# Designing a minibinder for a DUF4864 domain-containing protein

The target is a DUF4864 domain-containing protein from Rhodobacterales.

Target sequence: MRNLISARAFSLVVALALAGPAAAQQAEIAETIQRQMDAFLAEDEGAAFGFASPGIQGLFGTPENFGRMVRDGYPMVWSPGDVRFGKLAERGGLWVQNVYVSDAAGAPHLLEYTMEQIDGRWCIAGVRILEMPEAAV

Starting minibinder: MSELEKKVEELEEAVEEVLENISFEEINPKALKPLFEKMQEIRLLSPEVAEALEEVFKDFFEFLKENPGDIEEARKFFNKKIKKVKKIVKRQ

Modelled complex:
């Protein structure tokens, strides 16, 4: 009479296996981006720098250089309002995540985050500001 | 000249702007944005070249940190290191 529990456990395991890796990956990427933005909002440049890839860290050298570049060049990342994650795609062996974000004035921006996984940890390897789609909304 | 070769040349120009805008032995963060943008463009074209450049920049900015005010020596250091990257670019 306990074989029904085993059948339920089997069905659950199969469903997890079929849905798991892609959905978990997208959630991890989004969480990494959100954590860096939260670090900027907390004015914790050291934490924000820690989410950057080793390449980005080497390029800027210090959290302070990185933070000043972000504040001056990416104000919507420095002080983000609402954040929504769009399409995730693989490009050139890297993962590219579209991010819709409002700046401190409430103006919308579309960002392209380039994501890299190193030793099981997701890192931000780049950010581009994209042109917002015209009046398609 | 290939698109990758063009981007590496533009990166070299961005590095020169960083060096030309050092004031009081400090890097101007506004000069770092074009450099960051060129690295992103190169990474999407060639991860191998980008990885080689990341090693160059790690050493370059460490040199600048340890040798503040040695701008001409930093330029020589970068120019020597970038030659190896340019060989990789030509093989692509």
């Amino acid at each position: 009479m306990r074989n029904l529990i085993s059948a339920r456990a089997f069905s659950l395991v199969v469903a997890l296996a079929l849905a798991g890796p892609a959905a978990a990956q997208q959630a991890e990427i989004a969480e990494t981006i959100q954590r860096q933005m939260d670090a900027f909002l907390a004015e914790d440049e050291g934490a924000a720098f820690g989410f950057a890839s080793p390449g980005i860290q080497g390029l800027f050298g210090t959290p302070e250089n990185f933070g000043r570049m972000v504040r001056d060049g990416y104000p919507m990342v420095w002080s983000p309002g609402d954040v929504r994650f769009g399409k995730l795609a693989e490009r050139g062996g890297l993962w590219v995540q579209n991010v819709y974000v409002s700046d401190a004035a409430g103006a919308p921006h579309l960002l392209e985050y380039t994501m890299e996984q190193i030793d099981g940890r997701w890192c931000i390897a780049g950010v581009r500001i994209l042109e917002m789609p015209e009046a398609a909304v | 000249m290939s698109e990758l070769e063009k981007k590496v040349e533009e990166l070299e120009e961005a590095v020169e702007e960083v060096l030309e805008n050092i004031s009081f032995e400090e890097i101007n963060p506004k000069a770092l944005k074009p450099l960051f943008e060129k690295m992103q463009e190169i990474r999407l074209l060639s991860p191998e070249v980008a990885e080689a450049l990341e090693e160059v920049f790690k050493d370059f900015f460490e040199f600048l940190k340890e040798n503040p005010g040695d701008i001409e020596e930093a330029r020589k250091f970068f120019n020597k290191k970038i030659k190896k990257v340019k060989k990789i670019v030509k093989r692509q």

All structures and binding effects described here are computed predictions, not laboratory measurements.

## Binder helix 2 and the loop before it

What does M39R do in the binder's helix 2? The mutant ranks about level with the starting design, which remains the reference, the best design so far. M39 has no consistent target contact, and arginine only grazes the target's G55, I56, L59 and A125. Meanwhile, binder Q40 stops packing on target V127, and binder E54 leaves target G55.

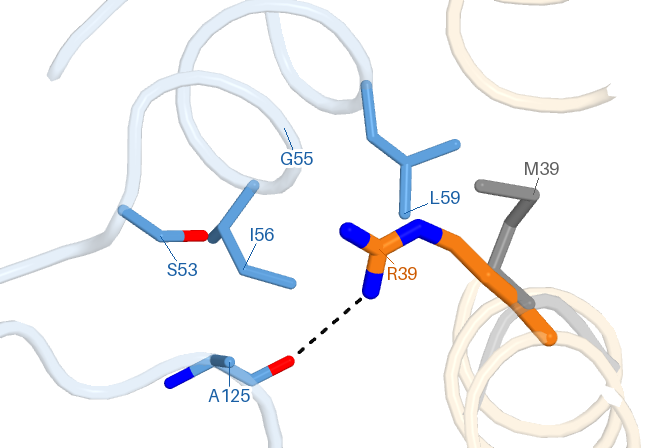
Binder change M39R near target G55, I56, L59 and A125, with the old side chain gray, the new one orange and target residues blue. Each close-up shows one of several predicted models, with close polar atoms joined by dashes; the discussion ignores those that don't recur across predictions.

How does I27Q fare in the preceding loop? Predicted affinity is essentially unchanged, and the reference stays. Isoleucine and glutamine both just brush the target's N65, probably too lightly for polarity to matter.

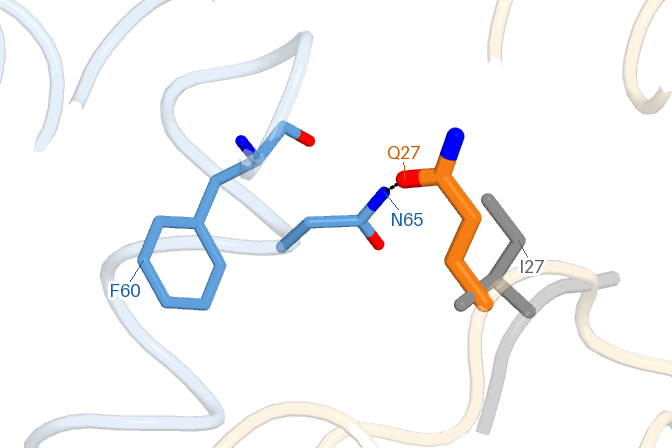
Binder change I27Q beside target F60 and N65.

## Facing the target's helices and strands

What happens with E54L in the binder's helix 3? The mutant ranks lower and is dropped. E54 rests against G55 in a target helix, while the leucine version has no reliable modelled placement. This spot may prefer a polar or acidic group to a hydrocarbon.

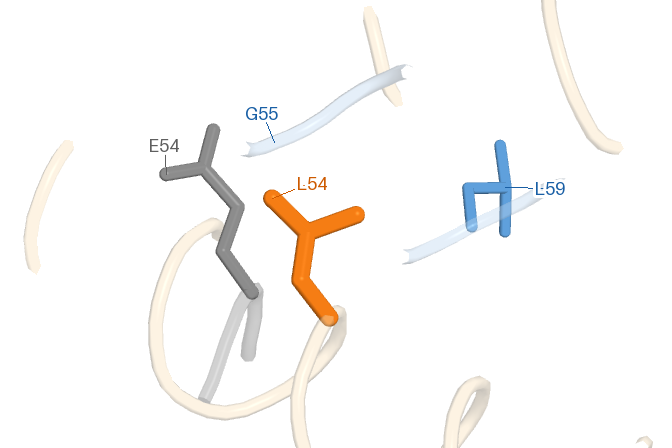
Binder change E54L near target G55 and L59.

How does R43Q affect the binder's helix 2? It gives a poorer predicted binder, so arginine stays. R43 lies against L94 on a target strand and forms a salt bridge with target E116. Glutamine is shorter and uncharged, which may account for the loss, but the mutant's position is too uncertain to read its contacts.

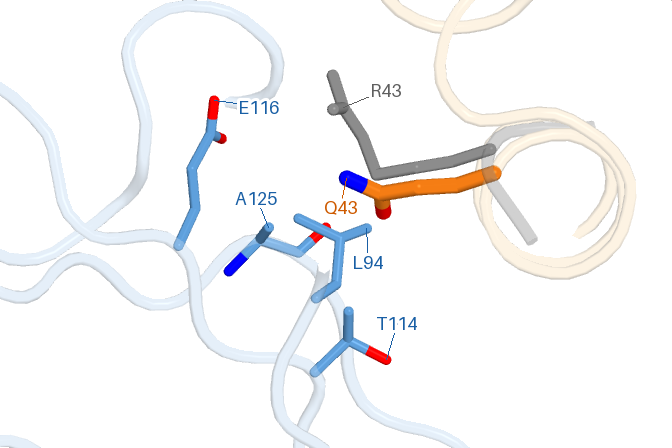
Binder change R43Q with target L94, T114, E116 and A125.

What follows from F36Y, in the same helix? The modelled interaction is about as strong as before, and the change is not kept. F36 sits among the target's I56, L59, F60, M69, Y74 and G126. Tyrosine keeps these except L59, and both packs on V127 and hydrogen bonds to its backbone. Binder L32 and M39 also gain contact with target M69 and L59, respectively. The site seems to accept either ring, perhaps because the new bond only repays the cost of taking a hydroxyl out of water.

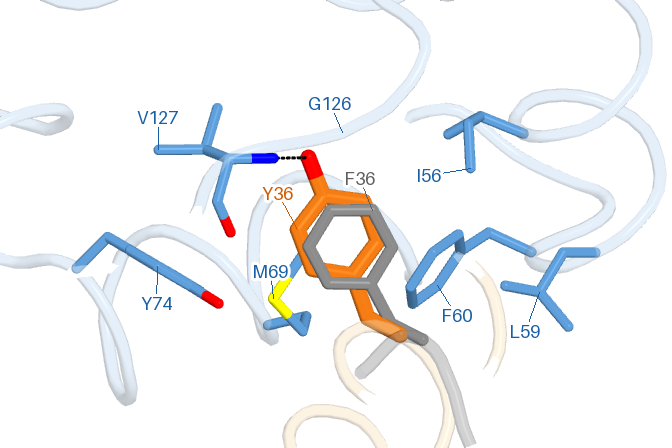
Binder change F36Y among target I56, L59, F60, M69, Y74, G126 and V127.

What comes of E26D in the binder's loop? The mutant ranks much the same, leaving the reference in place. E26 hardly reaches the target's R68, whereas aspartate forms a salt bridge with it. A charge pair at the edge of an interface may add little, since water competes for both partners.

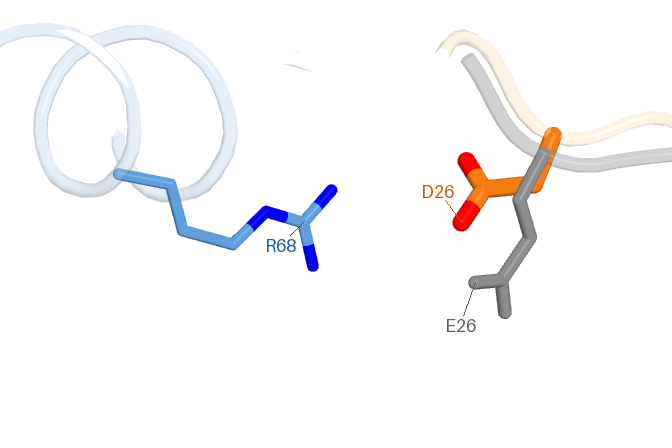
Binder change E26D beside target R68.

How does E54D play out in the binder's helix 3? Predicted affinity increases, and this mutant becomes the reference. Both side chains pack on the target's G55, so the contacts do not explain the gain. Taken with the leucine result, it suggests that a compact acidic residue suits this close approach to a glycine.

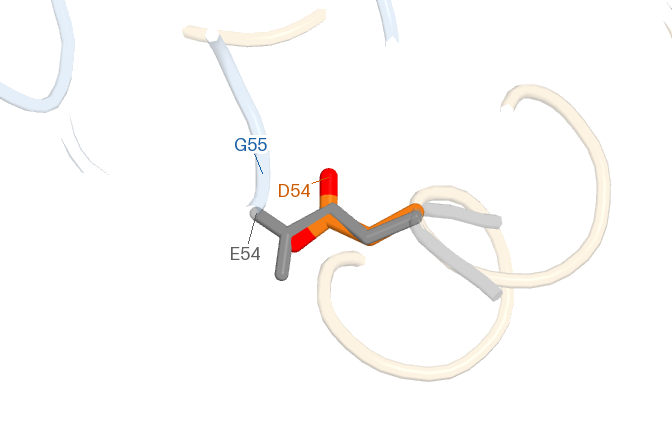
Binder change E54D beside target G55.

## The binder's paired helices

What is the effect of R43W in the binder's helix 2? The mutant is predicted to bind far worse and is set aside. In the current reference, R43 packs on the target's L94, though the E116 salt bridge no longer appears. With tryptophan, no dependable arrangement of the complex emerges. A rigid, bulky ring may be a poor substitute for a flexible, charged chain.

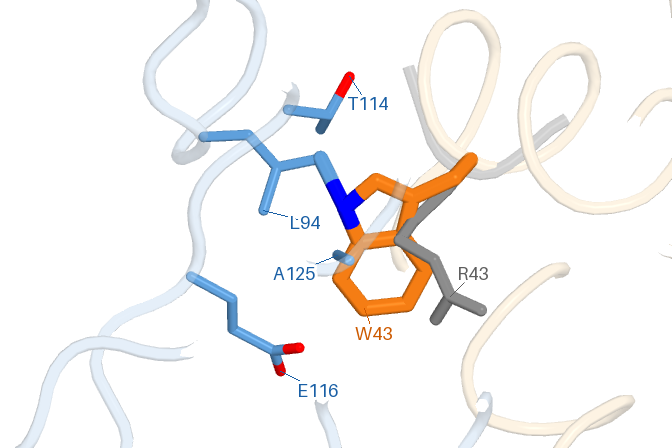
Binder change R43W with target L94, T114, E116 and A125.

Where does E37D, also in helix 2, leave the design? The modelled interaction gets weaker, so glutamate stays. Both acids hydrogen bond to the target's Y74, but the mutant loses the bond from binder K33 to the backbone of target G73. Holding Y74 with a shorter side chain may shift the helix enough to disturb that neighbor.

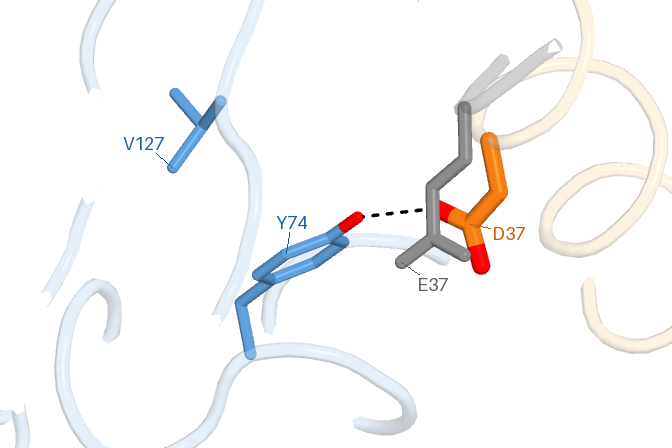
Binder change E37D near target Y74 and V127.

What about R43H? It ranks lower and is not carried forward. Histidine packs on the target's L94 as arginine does, but in the binder's helix 3, D54 loses target G55 and F57 loses target L59. Touching L94 appears insufficient, and the shorter, mostly neutral ring may alter how the whole binder sits.

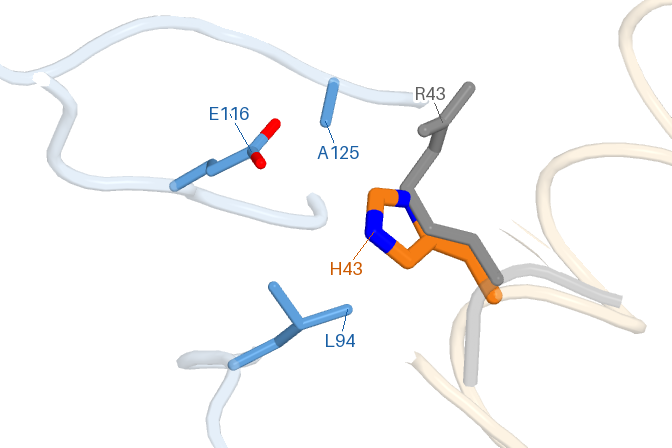
Binder change R43H with target L94, E116 and A125.

What does F36L do to the binder's helix 2? Predicted affinity decreases sharply, and phenylalanine is retained. In the reference, its ring spans the target's helical I56, L59, F60 and M69, loop residue Y74, and strand residues G126 and V127. The leucine mutant cannot be placed with confidence. Since tyrosine is tolerated, the site probably needs the size and flat face of an aromatic ring.

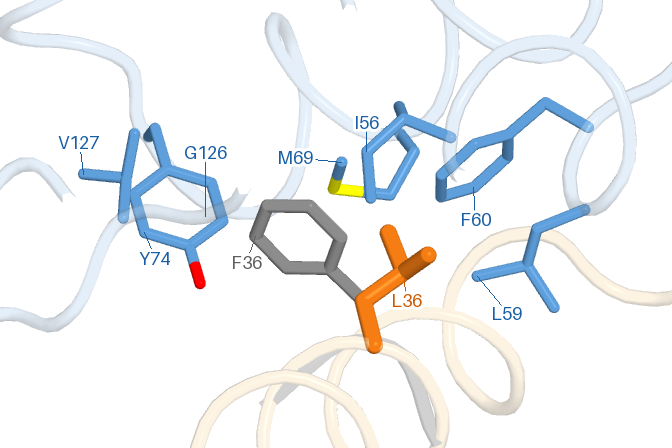
Binder change F36L, laid onto the earlier design's pose, among target I56, L59, F60, M69, Y74, G126 and V127.

How does the binder's helix 3 respond to F57Q? The mutant is a poorer predicted binder, and the reference stands. F57 packs on the target's L59, which glutamine only skims, and binder D54 also loses target G55. A polar amide is likely a poor cover for this leucine.

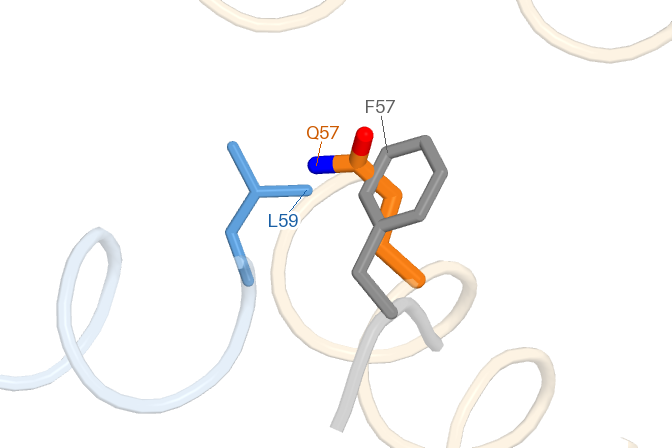
Binder change F57Q beside target L59.

## Against the target's strands

What happens when the binder's helix 2 carries Q40Y? The modelled interaction gets much stronger, making this the new reference. In the outgoing reference, Q40 hydrogen bonds to the target's T114 and to the backbones of E112, V127 and R128, while packing on T114, G126, V127 and R128. Tyrosine keeps that packing and extends it to E112. It retains the E112 backbone bond and adds one to the E112 side chain, giving up the other hydrogen bonds. Binder L44 also regains contact with target R91. A broad ring lying across the strands, with a hydroxyl for the glutamate, plausibly outweighs the lost bonds.

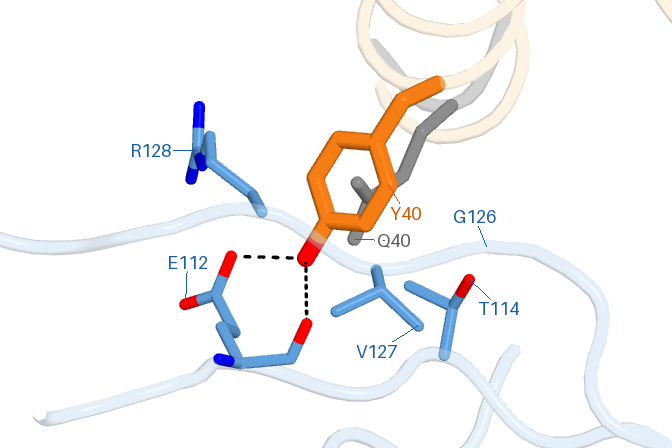
Binder change Q40Y over target E112, T114, G126, V127 and R128.

How does Y40K compare? The mutant ranks far lower, so tyrosine stays. Lysine could in principle pair with the target's E112, but no trustworthy model of the complex results. Opposite charge alone seems unable to replace the ring's packing on the strands and its hydrogen bonds to E112.

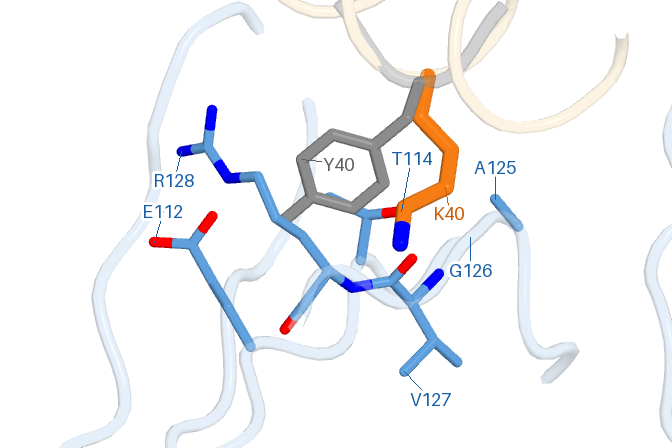
Binder change Y40K, laid onto the earlier design's pose, with target E112, T114, A125, G126, V127 and R128.

What does R43I bring to the same helix? It makes a far poorer predicted binder and is discarded. Here R43 hydrogen bonds to the backbone of the target's A125. Isoleucine packs on L94 and A125, but its side chain cannot donate that bond. Binder Y40 trades packing on target T114 for a hydrogen bond, and binder L44 loses target R91. Nonpolar contact apparently does not replace arginine's polar reach.

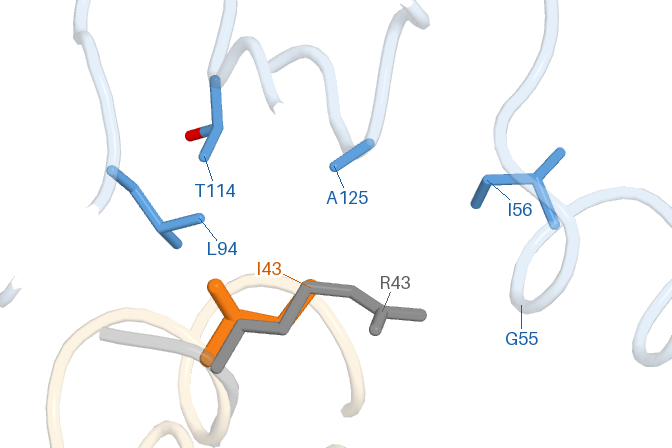
Binder change R43I with target G55, I56, L94, T114 and A125.

And Y40E? This mutant is predicted to bind much worse, and the reference is unchanged. Glutamate still packs on the target's G126, V127 and R128 and hydrogen bonds to T114, but it puts a negative charge near E112, tyrosine's hydrogen bond partner. Binder L44 again loses target R91. Repulsion probably contributes, though the lysine result suggests that losing the ring is costly with either charge.

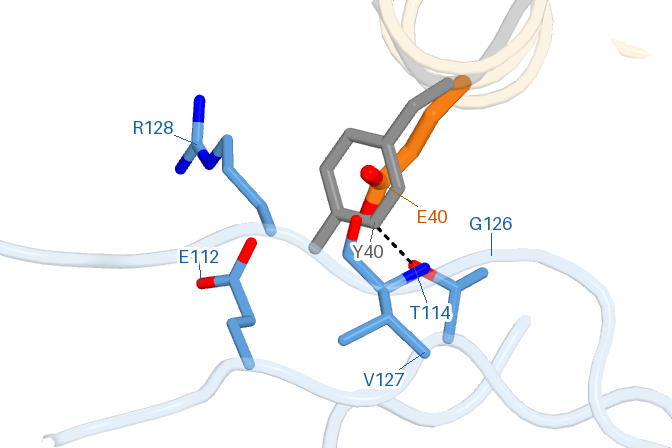
Binder change Y40E over target E112, T114, G126, V127 and R128.

## Around the target's L59 and L94

What is the result of L35W in the binder's helix 2? Predicted affinity decreases greatly, so leucine remains. Both residues pack on the target's L59, and the contacts show no cause for the drop. Tryptophan may be too large for a spot that other binder side chains also surround.

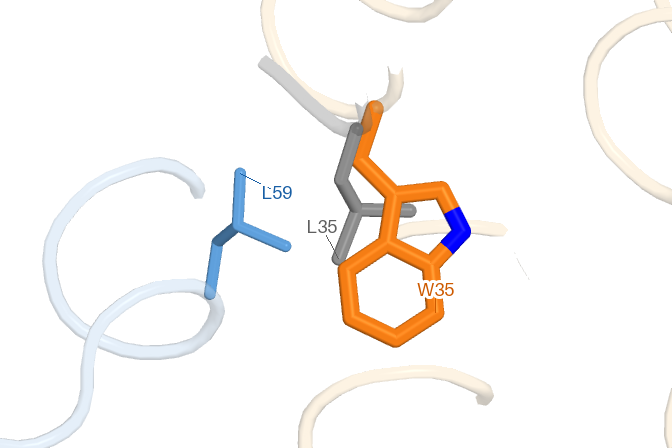
Binder change L35W beside target L59.

How does F61M fare in the binder's helix 3? The mutant is a better predicted binder and takes over as the reference. Methionine packs on the target's L59 just as phenylalanine does, so the contacts leave the gain unexplained. Its flexible, nonpolar chain may fit around the leucine more easily than a rigid ring.

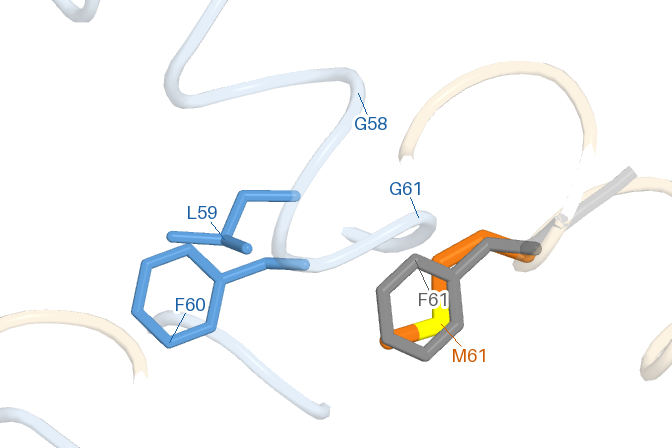
Binder change F61M near target G58, L59, F60 and G61.

What does R43L do in the binder's helix 2? The modelled interaction gets far weaker, and arginine is kept. R43 both packs on the target's L94 and hydrogen bonds to the A125 backbone, whereas leucine only packs on those residues. Binder Y40 gains a hydrogen bond to target T114, but binder L44 loses its contact there. Every replacement tried at position 43 ranks lower, suggesting that arginine's length, charge and hydrogen bonding are useful together.

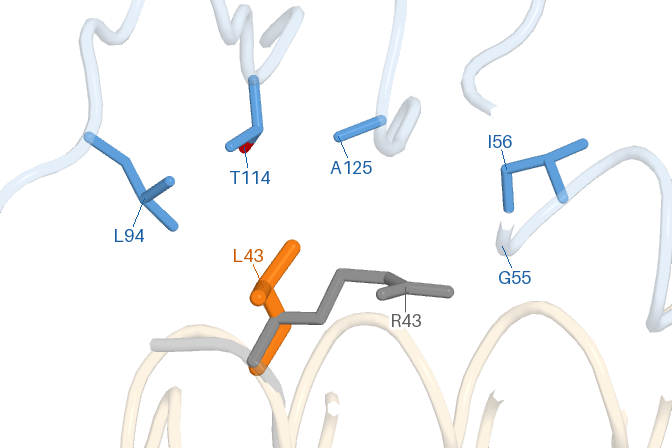
Binder change R43L with target G55, I56, L94, T114 and A125.

## The complex as a whole

The best design carries Q40Y, E54D and F61M. It ranks far higher than the start, and its interface is predicted with confidence.

Final minibinder: MSELEKKVEELEEAVEEVLENISFEEINPKALKPLFEKMYEIRLLSPEVAEALDEVFKDFMEFLKENPGDIEEARKFFNKKIKKVKKIVKRQ

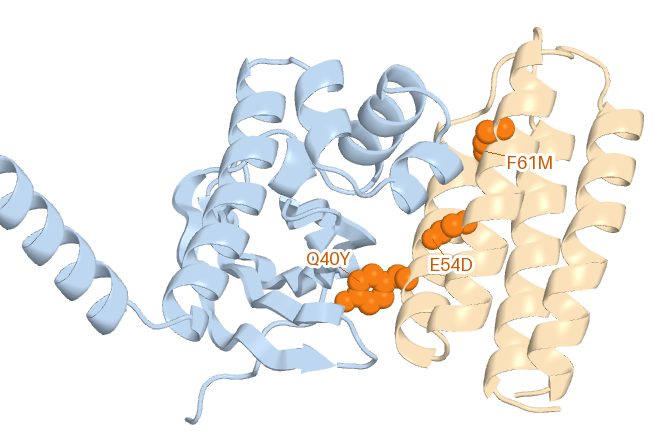
The final complex, with the target pale blue, the binder pale orange and the side chains that differ from the start as orange spheres.

The predictions favor two aromatic anchors on the binder's helix 2. Position 36 takes phenylalanine or tyrosine to fill the site between the target's helices and its G126 and V127. Position 40 favors tyrosine, which covers the strands and hydrogen bonds to target E112. Beside them, binder R43 is preferred for reaching target L94 and the A125 backbone.

Around the target's L59, the models favor nonpolar side chains of suitable size: binder L35, F57 and M61. Binder D54 suits target G55, and binder E37 is preferred to aspartate beside target Y74. Binder P29, L32, K33 and L44 also contact the target but are untested, while the changes tried at binder positions 26, 27 and 39 make little difference.

The predictions argue against leucine at binder position 36, either charge at 40, replacing arginine at 43, tryptophan's bulk at 35, leucine at 54 and a polar amide at 57.